Substitutions in a minibinder against a Francisella PepSY domain-containing protein

The binder covers a stretch of β-strands and their adjoining loops on a PepSY domain-containing protein from Francisella. Tyrosines lie in the middle of this surface, with an acidic turn at one end and a loop containing prolines and lysines at the other. The 94-residue minibinder lays its first two helices across it. All structures and effects on binding described here come from prediction, not from experiments at the bench.

Target sequence: MNKILGLIPTLVLMITTLSSNGFAEDIPNSTALPLAKVVSNIYSQGYSGINKIEYDDGVYKAIVINKDGQEQYLYIDPTTAVVPVPKQSAKEINMSQAIAAISQDRCKVITSVEYYNGAYKVECLDSNNYQVEVLVDAVSSKISQISYDD

Starting binder: SRILTYSEKQEIVSVAEVAVPHLIKRAKEKGASSKHVYNKLKEFHSVVSKLLSDDQNQKLEKIVNKFKGGEATDEKLDEAQSVFSSVLSEALSQ

A model of the two together, with the target as the first chain:
Amino acid sequence: MNKILGLIPTLVLMITTLSSNGFAEDIPNSTALPLAKVVSNIYSQGYSGINKIEYDDGVYKAIVINKDGQEQYLYIDPTTAVVPVPKQSAKEINMSQAIAAISQDRCKVITSVEYYNGAYKVECLDSNNYQVEVLVDAVSSKISQISYDD
Amino acid sequence: SRILTYSEKQEIVSVAEVAVPHLIKRAKEKGASSKHVYNKLKEFHSVVSKLLSDDQNQKLEKIVNKFKGGEATDEKLDEAQSVFSSVLSEALSQ
Repeated sequence: MNKILGLIPTLVLMITTLSSNGFAEDIPNSTALPLAKVVSNIYSQGYSGINKIEYDDGVYKAIVINKDGQEQYLYIDPTTAVVPVPKQSAKEINMSQAIAAISQDRCKVITSVEYYNGAYKVECLDSNNYQVEVLVDAVSSKISQISYDD
Repeated sequence: SRILTYSEKQEIVSVAEVAVPHLIKRAKEKGASSKHVYNKLKEFHSVVSKLLSDDQNQKLEKIVNKFKGGEATDEKLDEAQSVFSSVLSEALSQ
């Protein structure tokens, strides 16, 4: 879909508001990390580009290009230069990894595994031979639900 | 209302947690004209306005417009930070 068209009007509006001069001190103070460090941090986080970055009124203001190719506005604290982690493709664990996430005490004998909608549903017998169902989240690899079936 | 993307949520977070708090802190410490605070809050609002509901935008417009005149007192600055925080937190949770 045309995500690009939705961003263009916002950029034009931002340009018209940037002409204001406000504080008596418009230059970075001694505790601000340099602009080049912030640029390096943006790229090291995995953003695909930077359309503009400026130090303005005590913060870095950036228009970055995210992994979807869309402009994204970021305000960055100059003392830390911390850049938010961009959205990363959620890498799902495979079925072997999901099985490995379950302790053998909980799931002594696995009888079935089914993947559905981002989770692994594991049916098994526990150490006492009770039937149990374990849901494993395919992204976090954490157990999200445990149910006993009589 | 539409579900916000991850990147759209990050834009809201950067305004709420970086841009607004820095403006308020600097305005209290170094002084700022009410006109300057108005212009900056208007800018921050414009960054996120397409991500917000009409009601949320009206709440932000109301607090931004309080800086069109008068003085940027500490009380008005605190109110602006509170309103932005509250409205943007609401947007992140919808």

Helix 1 of the binder follows the target strand from Q72 to I76, while helix 2 faces target D56, D57, K61, Y73 and Y75. Each trial makes substitutions in the best binder so far, called the template.

Trial 1 looks at E43D with F44W, both in helix 2. Predicted call: reduces binding. In the template, binder E43 forms a salt bridge with target K61 and a hydrogen bond with target Y75, and binder F44 rests against that same tyrosine. The variant has no reliable placement on the target. Aspartate may fall short of these partners, or tryptophan may crowd the tyrosine, but the two effects cannot be separated. The starting design stays.

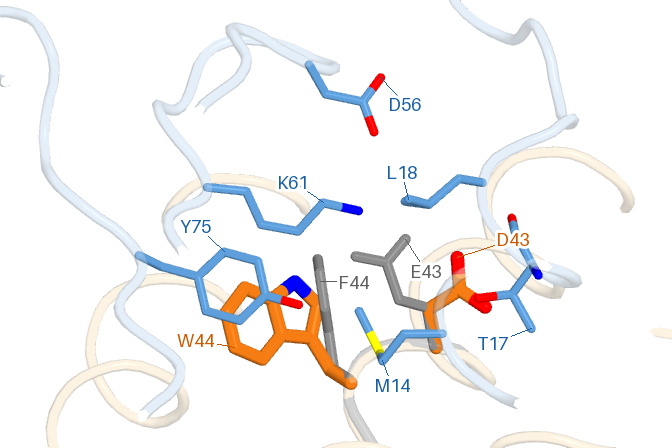
E43D and F44W overlaid on the template pose near target D56, K61 and Y75, with old side chains gray, new ones orange and target residues blue. Only one of the repeated predictions is pictured each time, with dashes for its possible hydrogen bonds; the text follows the consensus of the predictions, so the two can differ.

In trial 2, A27M likely loses to the template on binding, by a wide margin. Binder A27, in helix 1, has no lasting contact with the target, and the methionine variant gives no dependable complex, so contacts do not explain the loss. Perhaps the longer side chain disturbs the binder's own packing. Alanine stays.

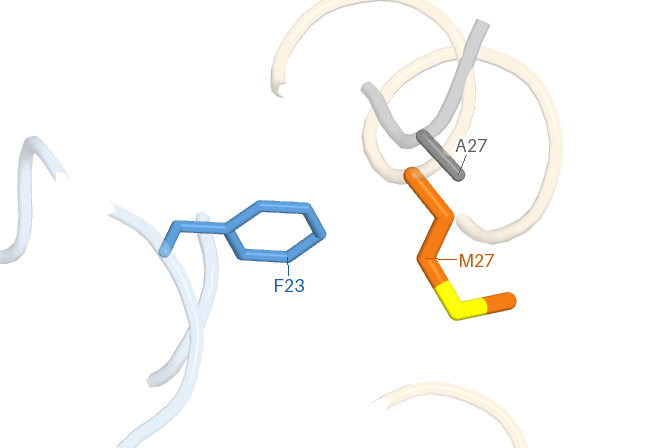
A27M overlaid on the template pose, with target F23.

Trial 3 puts A19F on the target: probable severe impairment. The methyl group of binder A19, in helix 1, sits against target Y75. With phenylalanine there, the binder's position becomes uncertain. A reasonable inference is that the helix comes too close to the tyrosine to admit another ring. The substitution is dropped.

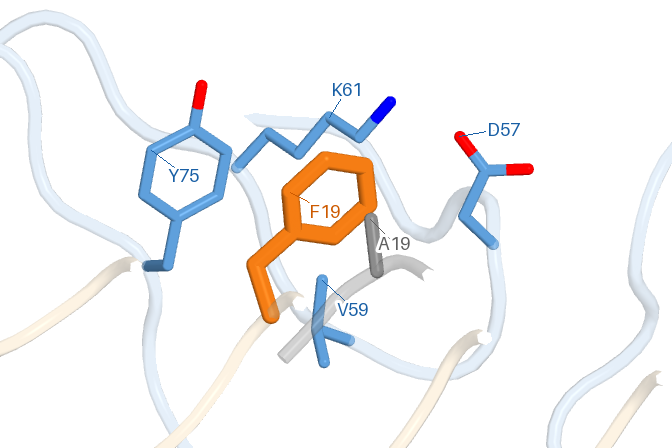
A19F among target D57, V59, K61 and Y75.

The comment on trial 4, V47Q: seems to help predicted binding greatly. Valine and glutamine at this helix 2 position both lie against target Y73 and Y75, and elsewhere binder Y6 loses touch with target P86. An amide could suit the polar edges of the tyrosines, but no new hydrogen bond appears, and the contacts leave the size of the gain unexplained. V47Q enters the template.

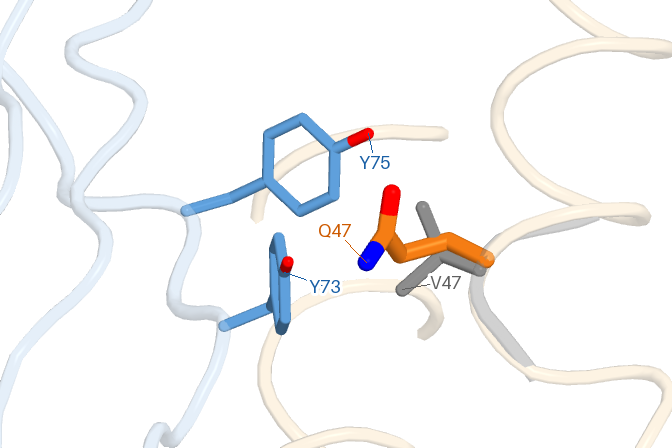
V47Q beside target Y73 and Y75, with the earlier binder overlaid on the new pose.

Benchmarked against this template, the E11I variant of trial 5 ranks far lower for predicted binding. Binder E11, in helix 1, lies along target Q72 and Y73 and hydrogen-bonds to the Y73 backbone. Isoleucine has no polar group to make that bond, and the variant finds no convincing pose. The glutamate may help hold the helix in register with the strand, and it is retained.

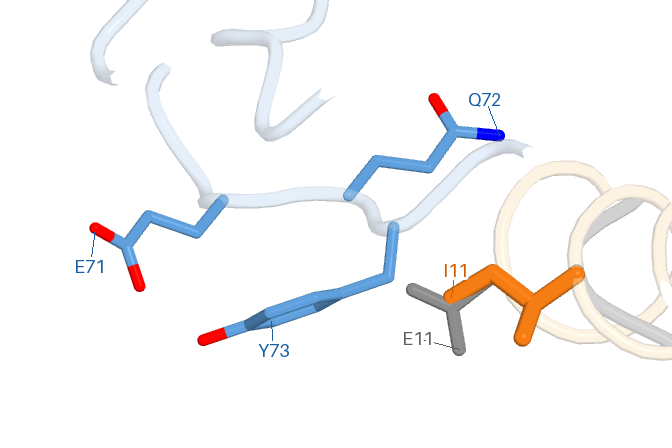
E11I overlaid on the template pose beside target E71, Q72 and Y73.

For trial 6, E43W, the predicted call is much worse. Binder E43 pairs with target K61 and bonds to Y75, although it also sits near the like charge of target D56. Tryptophan would remove that repulsion, but it gives up the salt bridge and adds bulk, and no trustworthy complex emerges. Read with trial 1, this suggests that both the charge and the reach of glutamate matter. The template is unchanged.

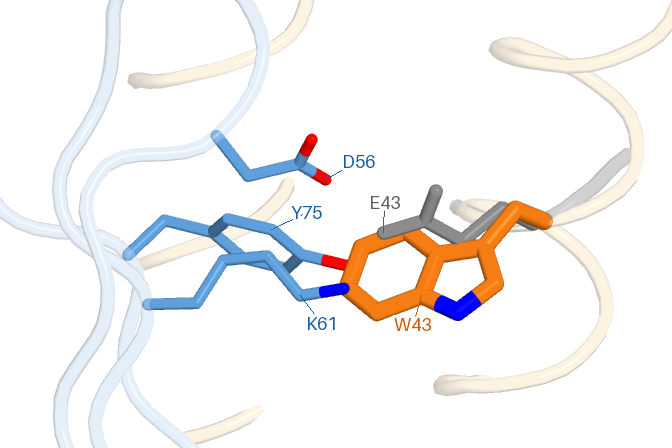
E43W overlaid on the template pose near target D56, K61 and Y75.

Trial 7 looks at H22F with S49K. The pair is predicted to reduce binding. In helix 1, phenylalanine touches target V59, D77 and P78, just as histidine does. In helix 2, neither serine nor lysine at position 49 engages the target steadily. Farther off, the backbone of binder S7 loses its hydrogen bond to target Q72. A nonpolar ring may be a poorer neighbor for target D77, but either substitution could be responsible. Neither is kept.

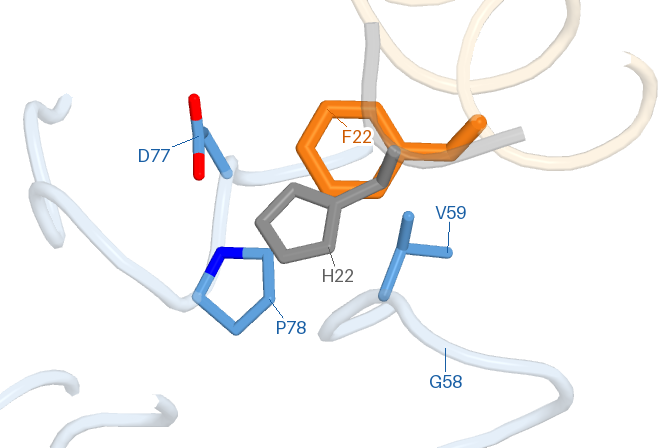
H22F with target G58, V59, D77 and P78.

Against the template, K40S in trial 8 likely loses heavily on binding. Binder K40, in helix 2, makes a salt bridge with target D56 and leans on D57, whereas serine offers only a hydrogen bond to D57. Binder E43 also loses its bond to target Y75 and ends up near the negative charge of target D57. New packing by binder Y6 and L23 does not compensate. The lysine plausibly balances charge where acidic groups from both chains meet, and it stays.

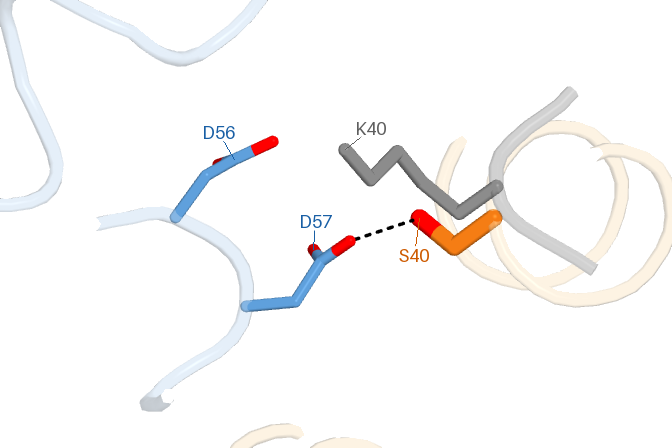
K40S facing target D56 and D57.

Trial 9 tests R26Y on the target: probable impairment, and a large one. In the template, binder R26 reaches from helix 1 to target F23 and G58. The tyrosine variant cannot be placed with confidence. A flexible, positive side chain presumably suits the acidic surroundings better than a rigid, neutral ring. Arginine remains.

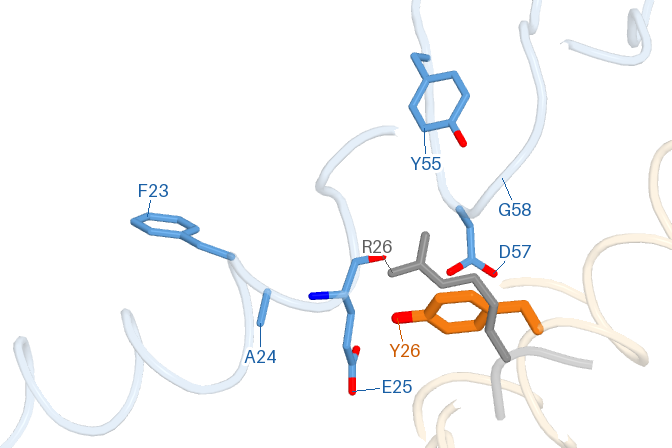
R26Y near target F23, E25, D57 and G58.

The comment on trial 10, V13T: seems to help binding in the model. Binder V13, in helix 1, has no consistent target partner, but threonine settles against target P86 as the pose shifts. Binder Y6 and K9 also meet that proline, and binder Q10 gains a hydrogen bond to target Y47. In exchange, Y6 lets go of target V85 and K87, and Q10 stops packing against target P84. Since threonine is about the size of valine, the gain may come from this reseating as a whole. V13T joins V47Q in the template.

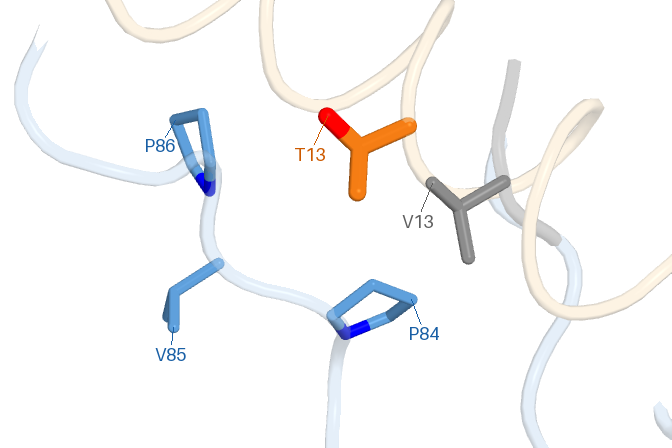
V13T beside target P84, V85 and P86.

Benchmarked against the updated template, the S7D variant of trial 11 ranks about equally for predicted binding. Early in helix 1, aspartate preserves the serine's hydrogen bonds to target N66 and Q72 and adds a salt bridge to target K67, while binder H22 slips off target P78. The new charge pair may barely repay the cost of shedding water. Serine is kept.

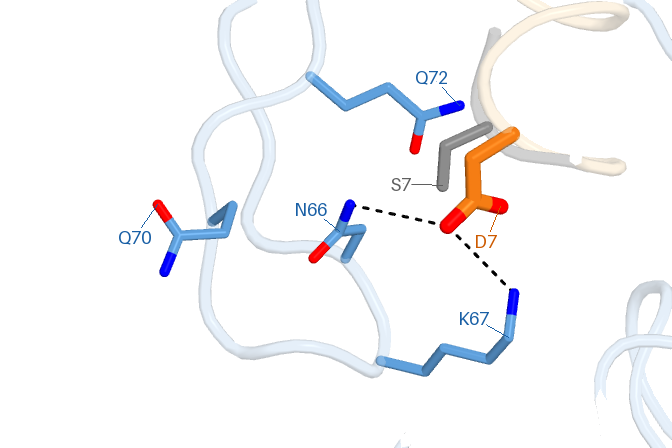
S7D with target N66, K67, Q70 and Q72.

For trial 12, R26K with Q94N, the predicted call is no real difference. Binder R26 now forms a salt bridge with target D57, bonds to its backbone and touches G58. Lysine gives up the last two interactions, but keeps the bridge and adds another to target E25. Binder residue 94, at the chain's end, only grazes target K91 in either form. Set beside R26Y, this suggests that a flexible positive side chain is the main need at position 26. The template stands.

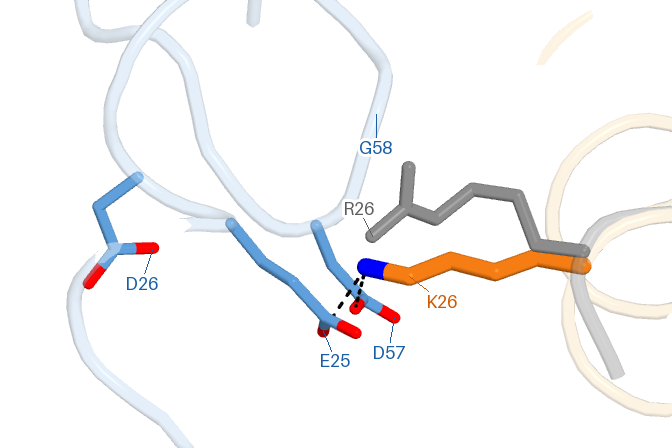
R26K near target E25, D26, D57 and G58.

Trial 13 looks at Y6H with H22R, both in helix 1. Predicted call: weakens binding. Binder Y6 rests on target P86, N117 and G118; histidine leaves G118 and hydrogen-bonds to target Y116 and N117. Arginine at binder position 22 stays against target V59 and P78, adding a salt bridge to D77 and a bond to the G58 backbone. These richer polar contacts do not account for the decline, and neither substitution can be singled out. Both are dropped.

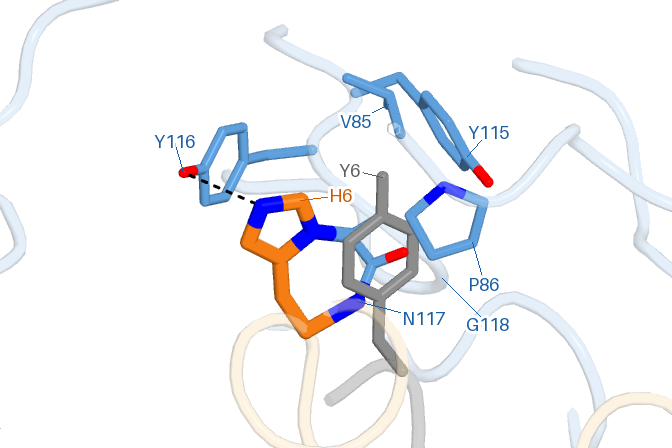
Y6H among target P86, Y116, N117 and G118.

In trial 14, E11F likely loses on binding against the template. Phenylalanine lies against target Y73 and Y75 but forfeits the glutamate's bond to the Y73 backbone. Along the strand, binder S7 loses its backbone bond to target Q72 and binder S14 leaves target L74, although binder K40 and Q47 gain polar contacts with target D57 and Y75, respectively. As with E11I, a hydrophobic side chain seems a poor replacement for one that bonds to the strand. Glutamate stays.

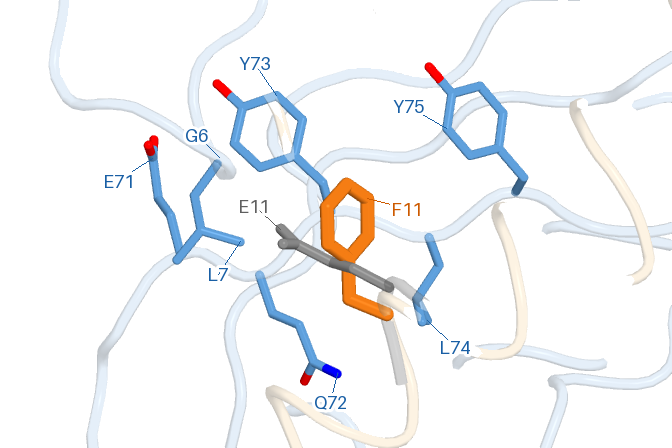
E11F along the target strand from E71 to Y75.

Trial 15 puts K9R with Q47V on the target: probable improvement. Binder K9, in helix 1, touches only target P86. Arginine keeps that contact, reaches target S89, bonds to the K87 backbone and forms a salt bridge with E92. The restored valine at position 47 lies against target Y73 and Y75, as glutamine does. Binder I3 gains target K91 and V139, and binder S7 gains target Y47, while the binder-to-target contacts of S7 with N66, Q10 with Q72 and H22 with P78 lapse. Arginine's ability to engage several partners is an appealing explanation, especially given trial 4, but it is not tested alone. Both substitutions are carried forward.

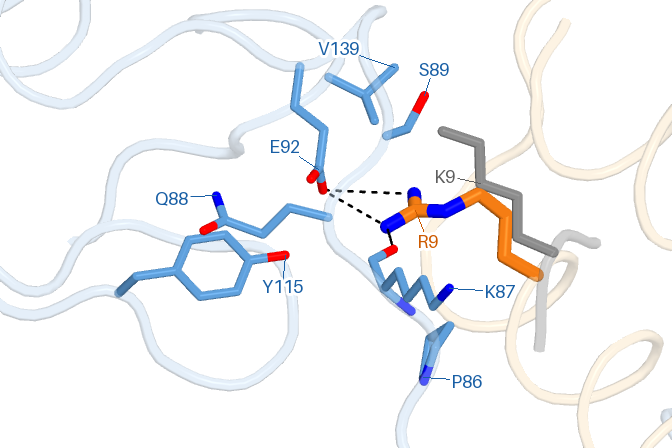
K9R with target P86, K87, S89 and E92.

This template is the best design overall. It differs from the start by K9R and V13T, ranks far higher for predicted binding, and has a confidently modelled interface.

Final binder: SRILTYSERQEITSVAEVAVPHLIKRAKEKGASSKHVYNKLKEFHSVVSKLLSDDQNQKLEKIVNKFKGGEATDEKLDEAQSVFSSVLSEALSQ

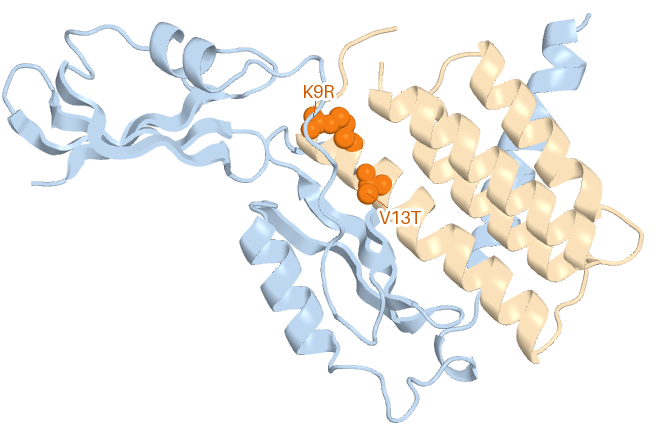
The whole final complex, with the target pale blue, the binder pale orange and the side chains changed by K9R and V13T as orange spheres.

The predictions favor a close fit around target Y75, supplied by binder S14, V15, V18, A19, F44 and residue 47. Position 19 appears to need a small side chain, while 47 accommodates valine or glutamine. Along the strand, they favor polar groups that bond to the target backbone, as binder E11 and S14 do. At the loop around target P86, the preferred combination is binder Y6, R9, Q10 and T13.

Near target D56 and D57, the predictions favor lysine at binder position 40 and arginine or lysine at 26, with binder E43 reaching target K61 and Y75. Histidine remains the safer choice at 22, though its replacements appear only in paired substitutions. The changes to avoid are added bulk at 19 or 27, hydrophobic residues at 11, tryptophan at 43 and loss of positive charge at 26 or 40. Extra hydrogen bonds or salt bridges alone do not ensure better predicted binding.